Mutations in a nanobody designed against RsfS

Target, bacterial ribosomal silencing factor RsfS: MKTIDKAKLCLRVVGERKAISPVLLEIGKLSSITDYFLVASGNSSRQVQAIVRHVSTQLKNNGFRLYGIEGEQEGHWVLMDYGDVVIHIFYQPFREFYDIEGLWVEAPRIHPAAPEETESEQ

Starting nanobody (both chains numbered sequentially): QVQLVETGGGLVQPGGSLRLSCTASGFIFSQRIMTWYRQAPGKQRELVAVIQSTGGRTNYTDSVRGRFTISRDNTKNMVYLQMNSLKPEDTAVYYCNVPPSDSWGQGTQVTVSS

The two are predicted to dock like this:
Amino acid sequence: MKTIDKAKLCLRVVGERKAISPVLLEIGKLSSITDYFLVASGNSSRQVQAIVRHVSTQLKNNGFRLYGIEGEQEGHWVLMDYGDVVIHIFYQPFREFYDIEGLWVEAPRIHPAAPEETESEQ
Amino acid sequence: QVQLVETGGGLVQPGGSLRLSCTASGFIFSQRIMTWYRQAPGKQRELVAVIQSTGGRTNYTDSVRGRFTISRDNTKNMVYLQMNSLKPEDTAVYYCNVPPSDSWGQGTQVTVSS
Repeated sequence: MKTIDKAKLCLRVVGERKAISPVLLEIGKLSSITDYFLVASGNSSRQVQAIVRHVSTQLKNNGFRLYGIEGEQEGHWVLMDYGDVVIHIFYQPFREFYDIEGLWVEAPRIHPAAPEETESEQ
Repeated sequence: QVQLVETGGGLVQPGGSLRLSCTASGFIFSQRIMTWYRQAPGKQRELVAVIQSTGGRTNYTDSVRGRFTISRDNTKNMVYLQMNSLKPEDTAVYYCNVPPSDSWGQGTQVTVSS
């Protein structure tokens, strides 16, 4: 699977738990630390933890290796390291406080498609 | 692996100043956001200040804005907290952290008392 397809899968998966303002940042042109950041929020620490659990389950089912997870206990900022994609799930006030997206203003953004299901099967 | 060592705490009178230091190792310091937290007796640990990896952007909790300044030296793997106009309510153990890591140092005690 290409890294962009993995990153887009992650974007869909966080949306399945109503993550707030999910966005991909294309980091790979600006830094060698990873290819993509996925950034999203929950409206409570409980929702953050629920999003994280869902992501962990779905990515495991797709055969992706989790290299590390930090911050899950508090649910304020959870980092999930999948290698070429790093996922950041914040409780929203902490997203605003830390503003990690501000370090990467020049990184191209990929936003999710509108939340509309397609019924067109061909 | 993450190691954080806080120093510079002490006893100071209200209105006084202290400068805290934190030496960090076990990660690529220049690529990470650094923070200061504090914990007063009987209270939850609270976020105080944050500094971006390049040192260009900072943010502060409202109770310390205008009095505290966070800074960093990426060549020495150090983060600092300059605390001015100290008040008794600033009394706490101060911790640096590389969020969202759960690794904590011993902290450094700051006591503001007349």

All complex structures and binding outcomes were computed predictions rather than measurements.

1. For the binder carrying T35Y+P100M+D102W, predicted association was disfavored relative to the starting design, which remained the template (the best design so far). Binder T35 had packed against target Y98, and P100 against target E70, W77 and L79, while D102 grazed target Q73. The variant could not be placed reliably, perhaps because larger side chains crowded the interface.

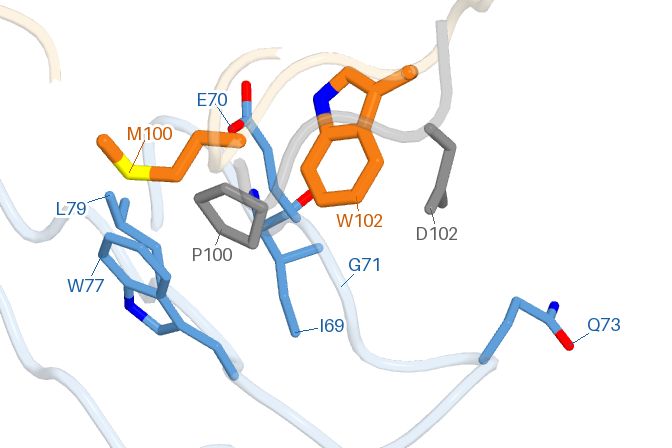
P100M+D102W overlaid on the template pose near target E70, Q73 and W77, with old side chains gray, new ones orange and target residues blue. In every panel, a dashed line is a polar contact in that particular model; only those that persist from model to model count as bonds in the text.

2. The Q52R+P99G+P100L variant was a worse predicted binder than the template. Binder Q52 had hydrogen-bonded to the backbone of target Y98 and D99, and both prolines had rested on target W77. No dependable pose emerged, and no single mutation could be blamed.

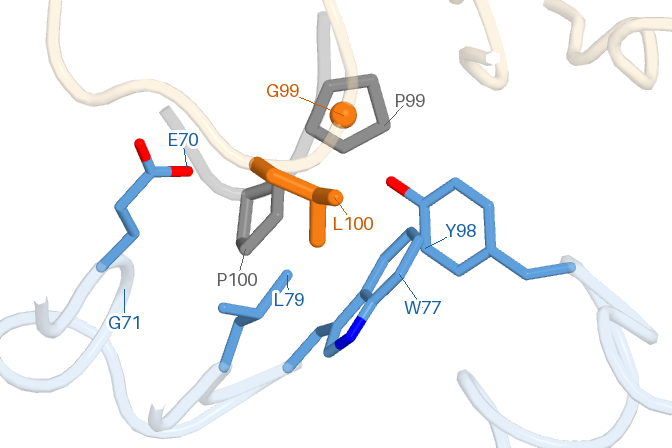
P99G+P100L overlaid on the template pose near target W77, L79 and Y98.

3. With T35G+P100G, predicted affinity decreased. The binding geometry became uncertain, plausibly because the glycines removed packing against target W77, L79 and Y98 and loosened CDR3.

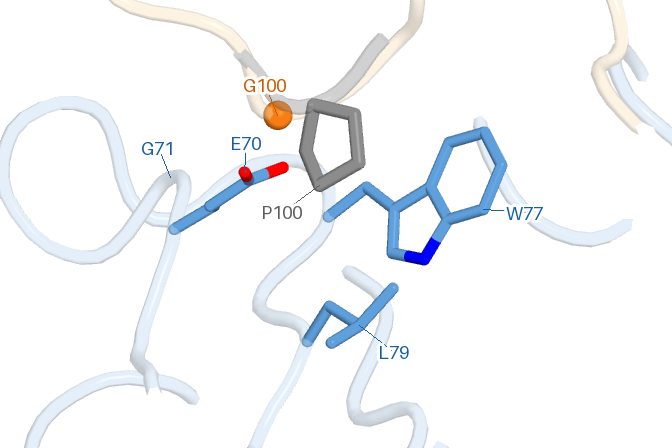
P100G overlaid on the template pose near target E70, W77 and L79.

4. Our model estimated that I33T+R57Y greatly boosted binding, and this variant became the template. In CDR1, T33 kept contact with target Y98 but not target I100. In CDR2, Y57 replaced a salt bridge to target D99 with packing on that residue and a hydrogen bond to the backbone of target F97.

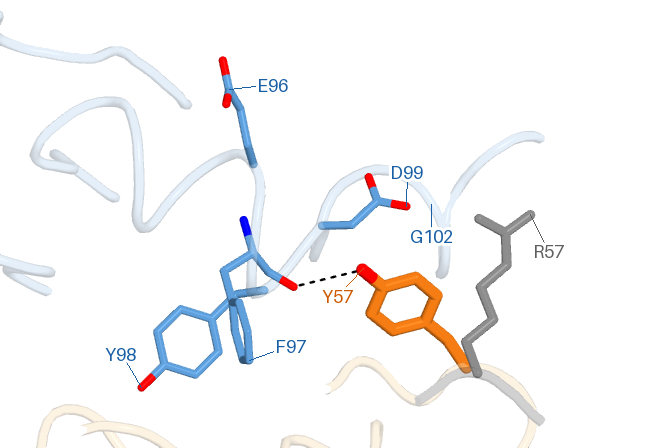
R57Y beside target F97, Y98 and D99.

5. Carrying the reversion Y57R, the binder was predicted to be far weaker, so Y57 stayed. The salt bridge to target D99 returned at the expense of tyrosine's contacts. This isolated the value of Y57, whose rigid, hydroxyl-bearing ring may fit this helix end better than a flexible charged chain.

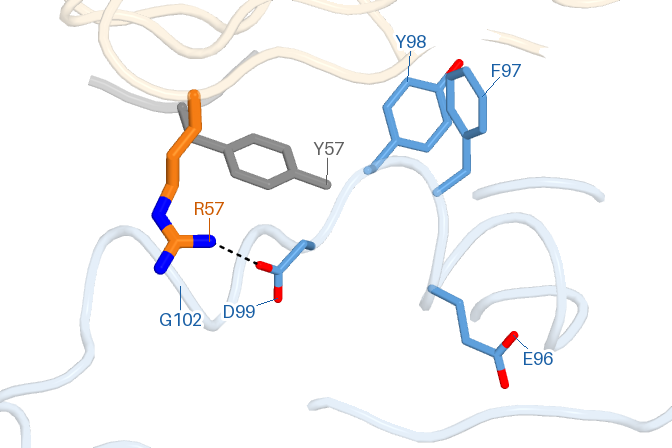
Y57R beside target F97, Y98 and D99.

6. For T54V+D102E, modelled binding improved, and both mutations were kept. Binder position 54 only brushed target L103 before and after. In CDR3, D102 had lacked a stable contact, whereas E102 packed on target G71 and Q73 and hydrogen-bonded to the backbone of target Q73 and E74. Its longer reach may have outweighed repulsion from target E74, although the mutations were not separated.

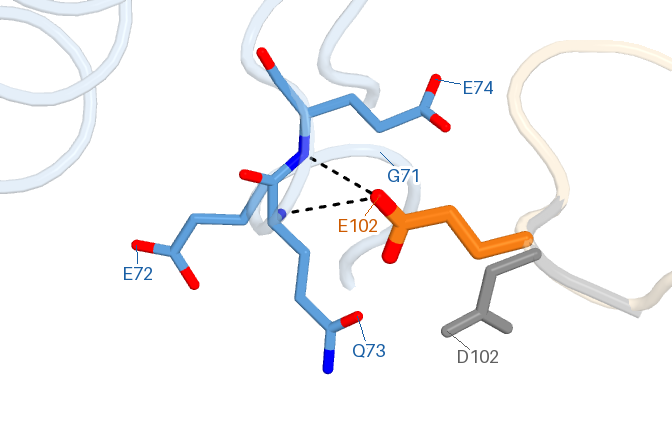
D102E beside target G71, Q73 and E74.

7. For the binder carrying R32Y+S101L, predicted association was strongly disfavored. Binder R32 had no persistent contact in this template, and S101 only grazed target E70. These contacts did not explain why the variant lacked a reliable pose.

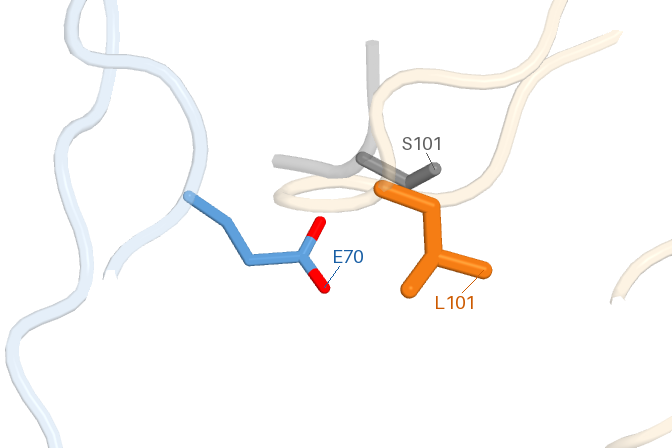
S101L overlaid on the template pose near target E70.

8. The R32Y+P100L+S101L variant was a better predicted binder and became the template. Binder Y32 packed on and hydrogen-bonded to target E70, which L101 only grazed. Binder L100 retained proline's packing on target E70, W77 and L79 and its backbone hydrogen bond with target G71. Elsewhere, binder T33 shifted from target Y98 to W77, and Y57 gained packing on target Y98 and L103. Hydrogen bonds from binder Y37 to target Y98 and from binder Q52 to target D99 were lost. Only P100L distinguished this variant from trial 7, so leucine made the difference in this background, perhaps by letting CDR3 resettle.

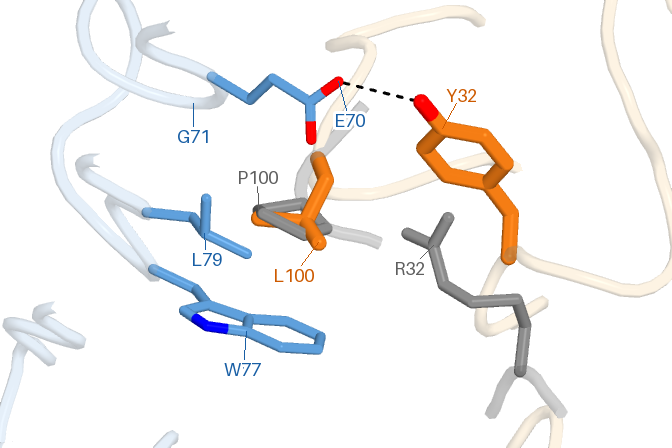
R32Y+P100L beside target E70, G71, W77 and L79.

9. With Y32K+T33I, computed affinity fell sharply. Binder K32 formed a salt bridge with target E70 in place of tyrosine's packing and hydrogen bond. Binder I33 still contacted target W77, but Y57 lost target Y98. A charge pair may again have been a poor substitute for tyrosine, though T33I could have contributed.

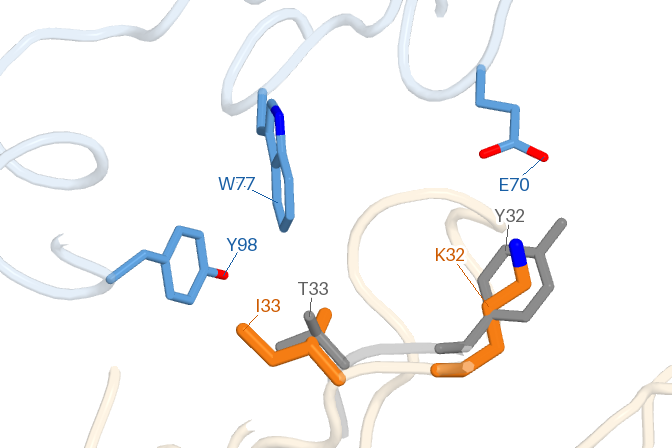
Y32K+T33I beside target E70, W77 and Y98.

10. Our model estimated that P99W+L100F+E102M greatly diminished binding. Binder P99 had packed on target Y98, L100 on target W77 and L79, and E102 had hydrogen-bonded to the target loop at Q73 and E74. With no trustworthy pose, aromatic crowding and lost polar contacts remained only possible causes.

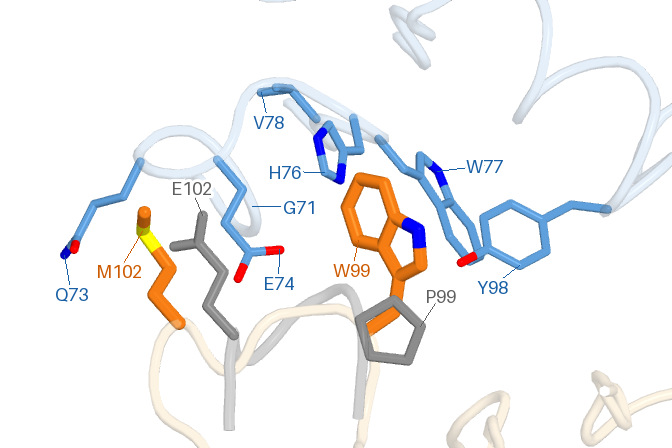
P99W+E102M overlaid on the template pose near target E74, W77 and Y98.

11. Carrying L100V+L101P, the binder was expected to be much weaker than the template. Its placement was unresolved. Valine may have fallen short of target W77 and L79, or the adjacent proline may have distorted the backbone that bonded to target G71.

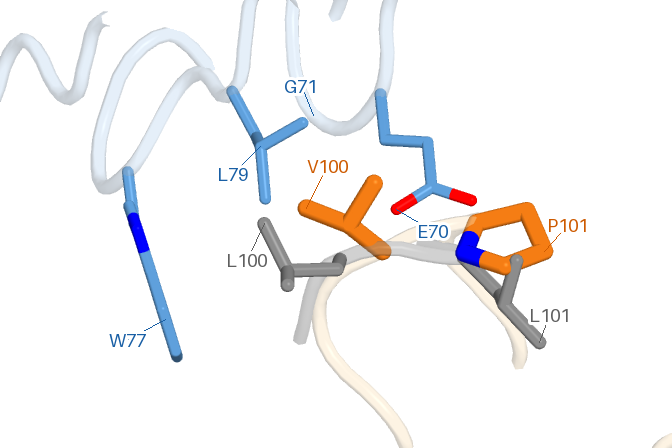
L100V+L101P overlaid on the template pose near target G71, W77 and L79.

12. For P99E, predicted binding improved, and the mutation was carried forward. Proline had contacted only target Y98, whereas binder E99 hydrogen-bonded to target H76 and Y98 and packed against both, as well as target W77 and F94. Target Y98 also gained packing from binder T33 and a hydrogen bond from binder T35. These gains apparently outweighed the like charge of nearby target E74 and the loss of some contacts from binder Y57 and N59 to the target helix.

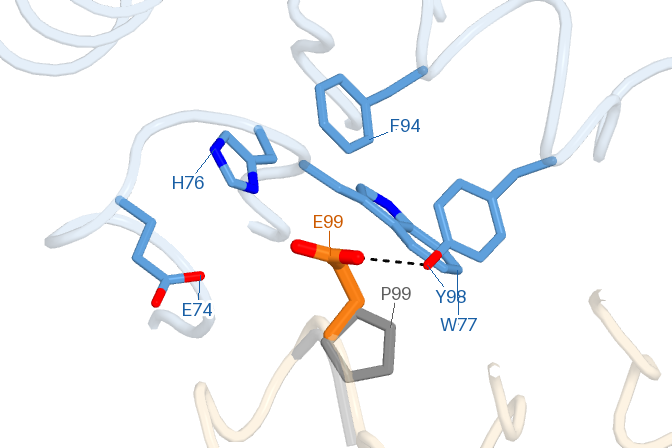
P99E beside target E74, H76, W77, F94 and Y98.

13. For the binder carrying Y57I+L101S, modelled association was heavily disfavored. Binder Y57 had hydrogen-bonded to target D99 and packed on target D99 and L103, while L101 scarcely reached target E70. Losing tyrosine seemed the likelier cause, but the variant gave no reliable pose.

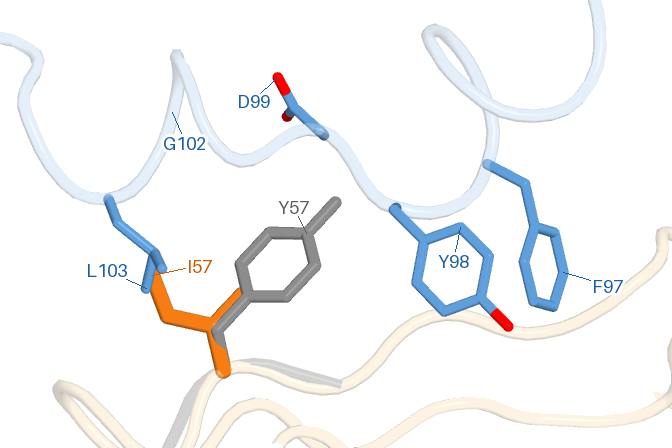
Y57I overlaid on the template pose near target D99 and L103.

14. The E99L variant was a far worse predicted binder than the template. It could not be positioned with confidence. Leucine cannot reproduce glutamate's hydrogen bonds to target H76 and Y98, suggesting that hydrophobic bulk was insufficient despite the aromatic surroundings.

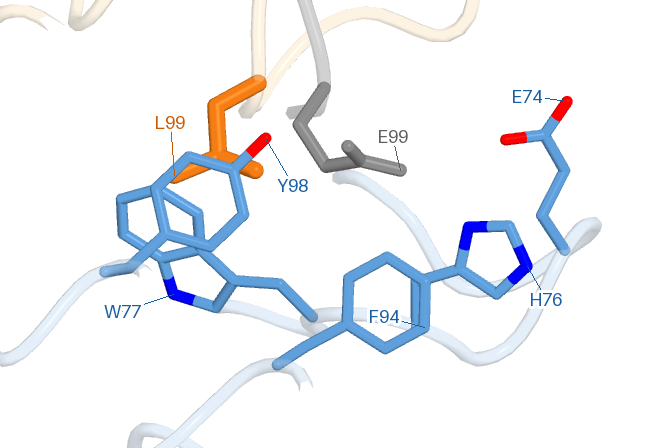
E99L overlaid on the template pose near target H76, W77 and Y98.

15. With Y32S+Y57K, predicted affinity dropped steeply. The binder lost the rings that had packed on and hydrogen-bonded to target E70 and D99, respectively. The new pose was uncertain, and the two effects could not be separated.

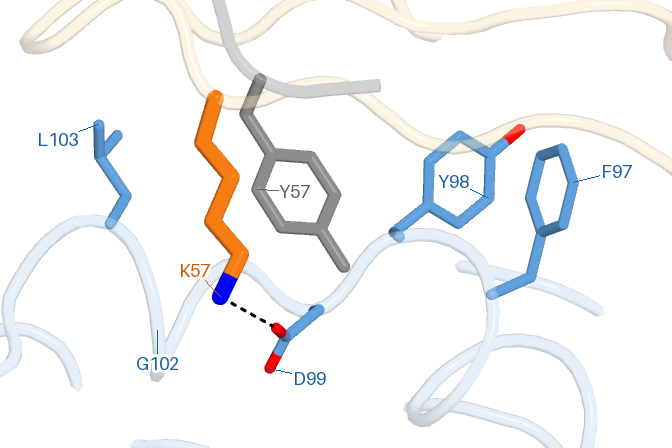
Y57K near target F97, D99 and L103.

16. Our model estimated that Q52F+L100N+E102N severely diminished binding. No credible pose was obtained. Phenylalanine could not supply the hydrogen bond from binder Q52 to the backbone of target Y98. Asparagine was perhaps too polar for target W77 and L79 at binder position 100, and too short at 102.

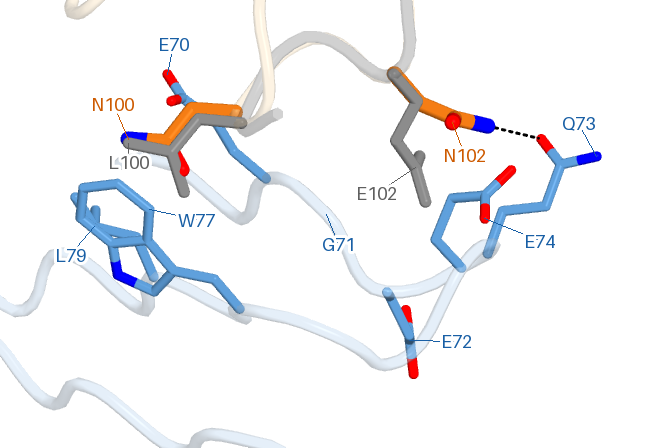
L100N+E102N near target G71, E74, W77 and L79.

17. Carrying Q52F+E102D, the binder was predicted to be far weaker. Binder F52 packed on target Y98, I100 and L103 but lost the backbone hydrogen bond, and binder E99 lost packing on target F94. Because binder D102 retained glutamate's contacts, Q52F was the more plausible cause, though it was not tested alone.

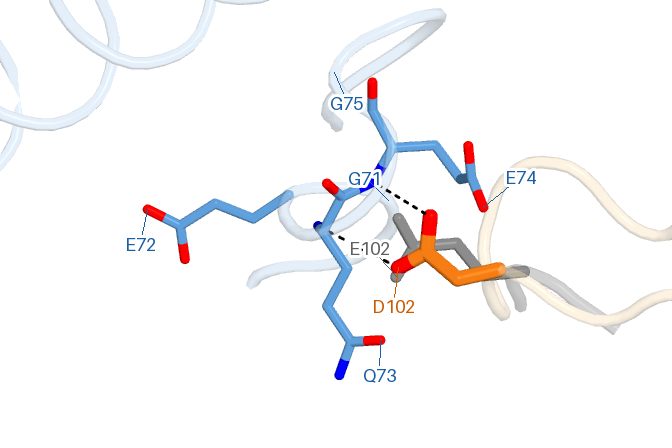
E102D beside target G71, Q73 and E74.

18. For N59I, computed binding worsened greatly. In CDR2, N59 had hydrogen-bonded to the backbone of target F97. Isoleucine's branched, nonpolar side chain cannot do so, which may explain why the variant found no well-defined pose.

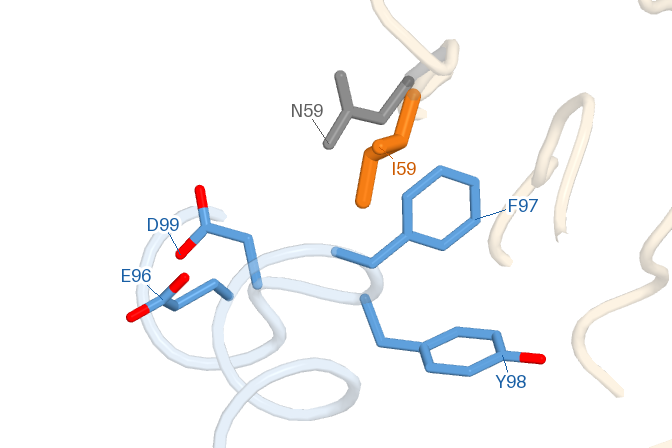
N59I overlaid on the template pose near target E96 and F97.

19. For the binder carrying Y57F+E102G, predicted association was disfavored relative to the template. Binder F57 kept its packing on target D99 and L103 but lost the hydrogen bond to D99. Binder G102 gave up its hold on the target loop and merely brushed target E74. Either loss could have accounted for the decline.

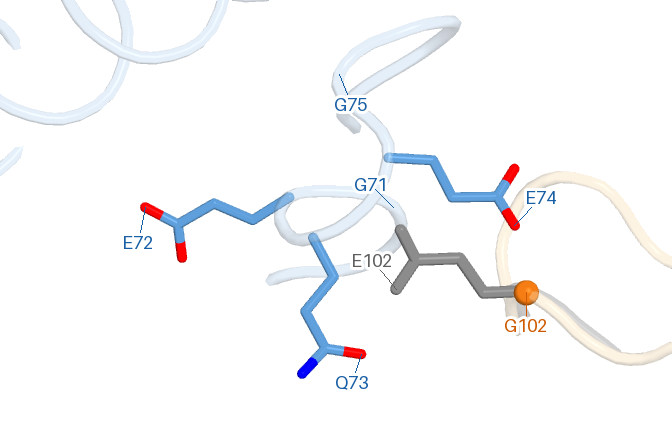
E102G beside target G71, Q73 and E74.

The best design was that of trial 12, carrying R32Y+I33T+T54V+R57Y+P99E+P100L+S101L+D102E. It had a confidently modelled interface and was predicted to bind far better than the starting nanobody.

Final sequence: QVQLVETGGGLVQPGGSLRLSCTASGFIFSQYTMTWYRQAPGKQRELVAVIQSVGGYTNYTDSVRGRFTISRDNTKNMVYLQMNSLKPEDTAVYYCNVELLESWGQGTQVTVSS

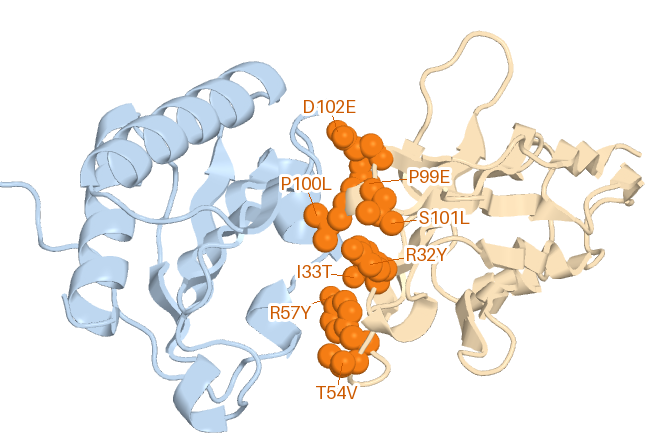
The whole final complex, with the target pale blue, the binder pale orange and side chains that differ from the start as orange spheres.

The predictions favored a binder that combined packing with hydrogen bonding around target W77, F97 and Y98. In CDR3, they favored glutamate at 99 to bond with target H76 and Y98, leucine at 100 to cover target W77 and L79, and glutamate at 102 to reach the backbone of target Q73 and E74. Tyrosines at binder positions 32 and 57 suited target E70 and D99, while the amides of binder Q52 and N59 engaged the backbone of the target helix. Binder T33, T35, L47 and V50 completed the contacts with the target's aromatic residues. The evidence was most direct at binder positions 57, 59, 99 and, in one background, 100; other preferences rested on combined mutations.

The predictions argued against replacing the tyrosines with positive residues merely to match the target's acids, and against exchanging hydrogen-bonding side chains at binder positions 59, 99 and probably 52 for hydrophobic ones. Combinations that placed glycine or large aromatic residues at binder positions 99, 100 or 102 were also consistently disfavored.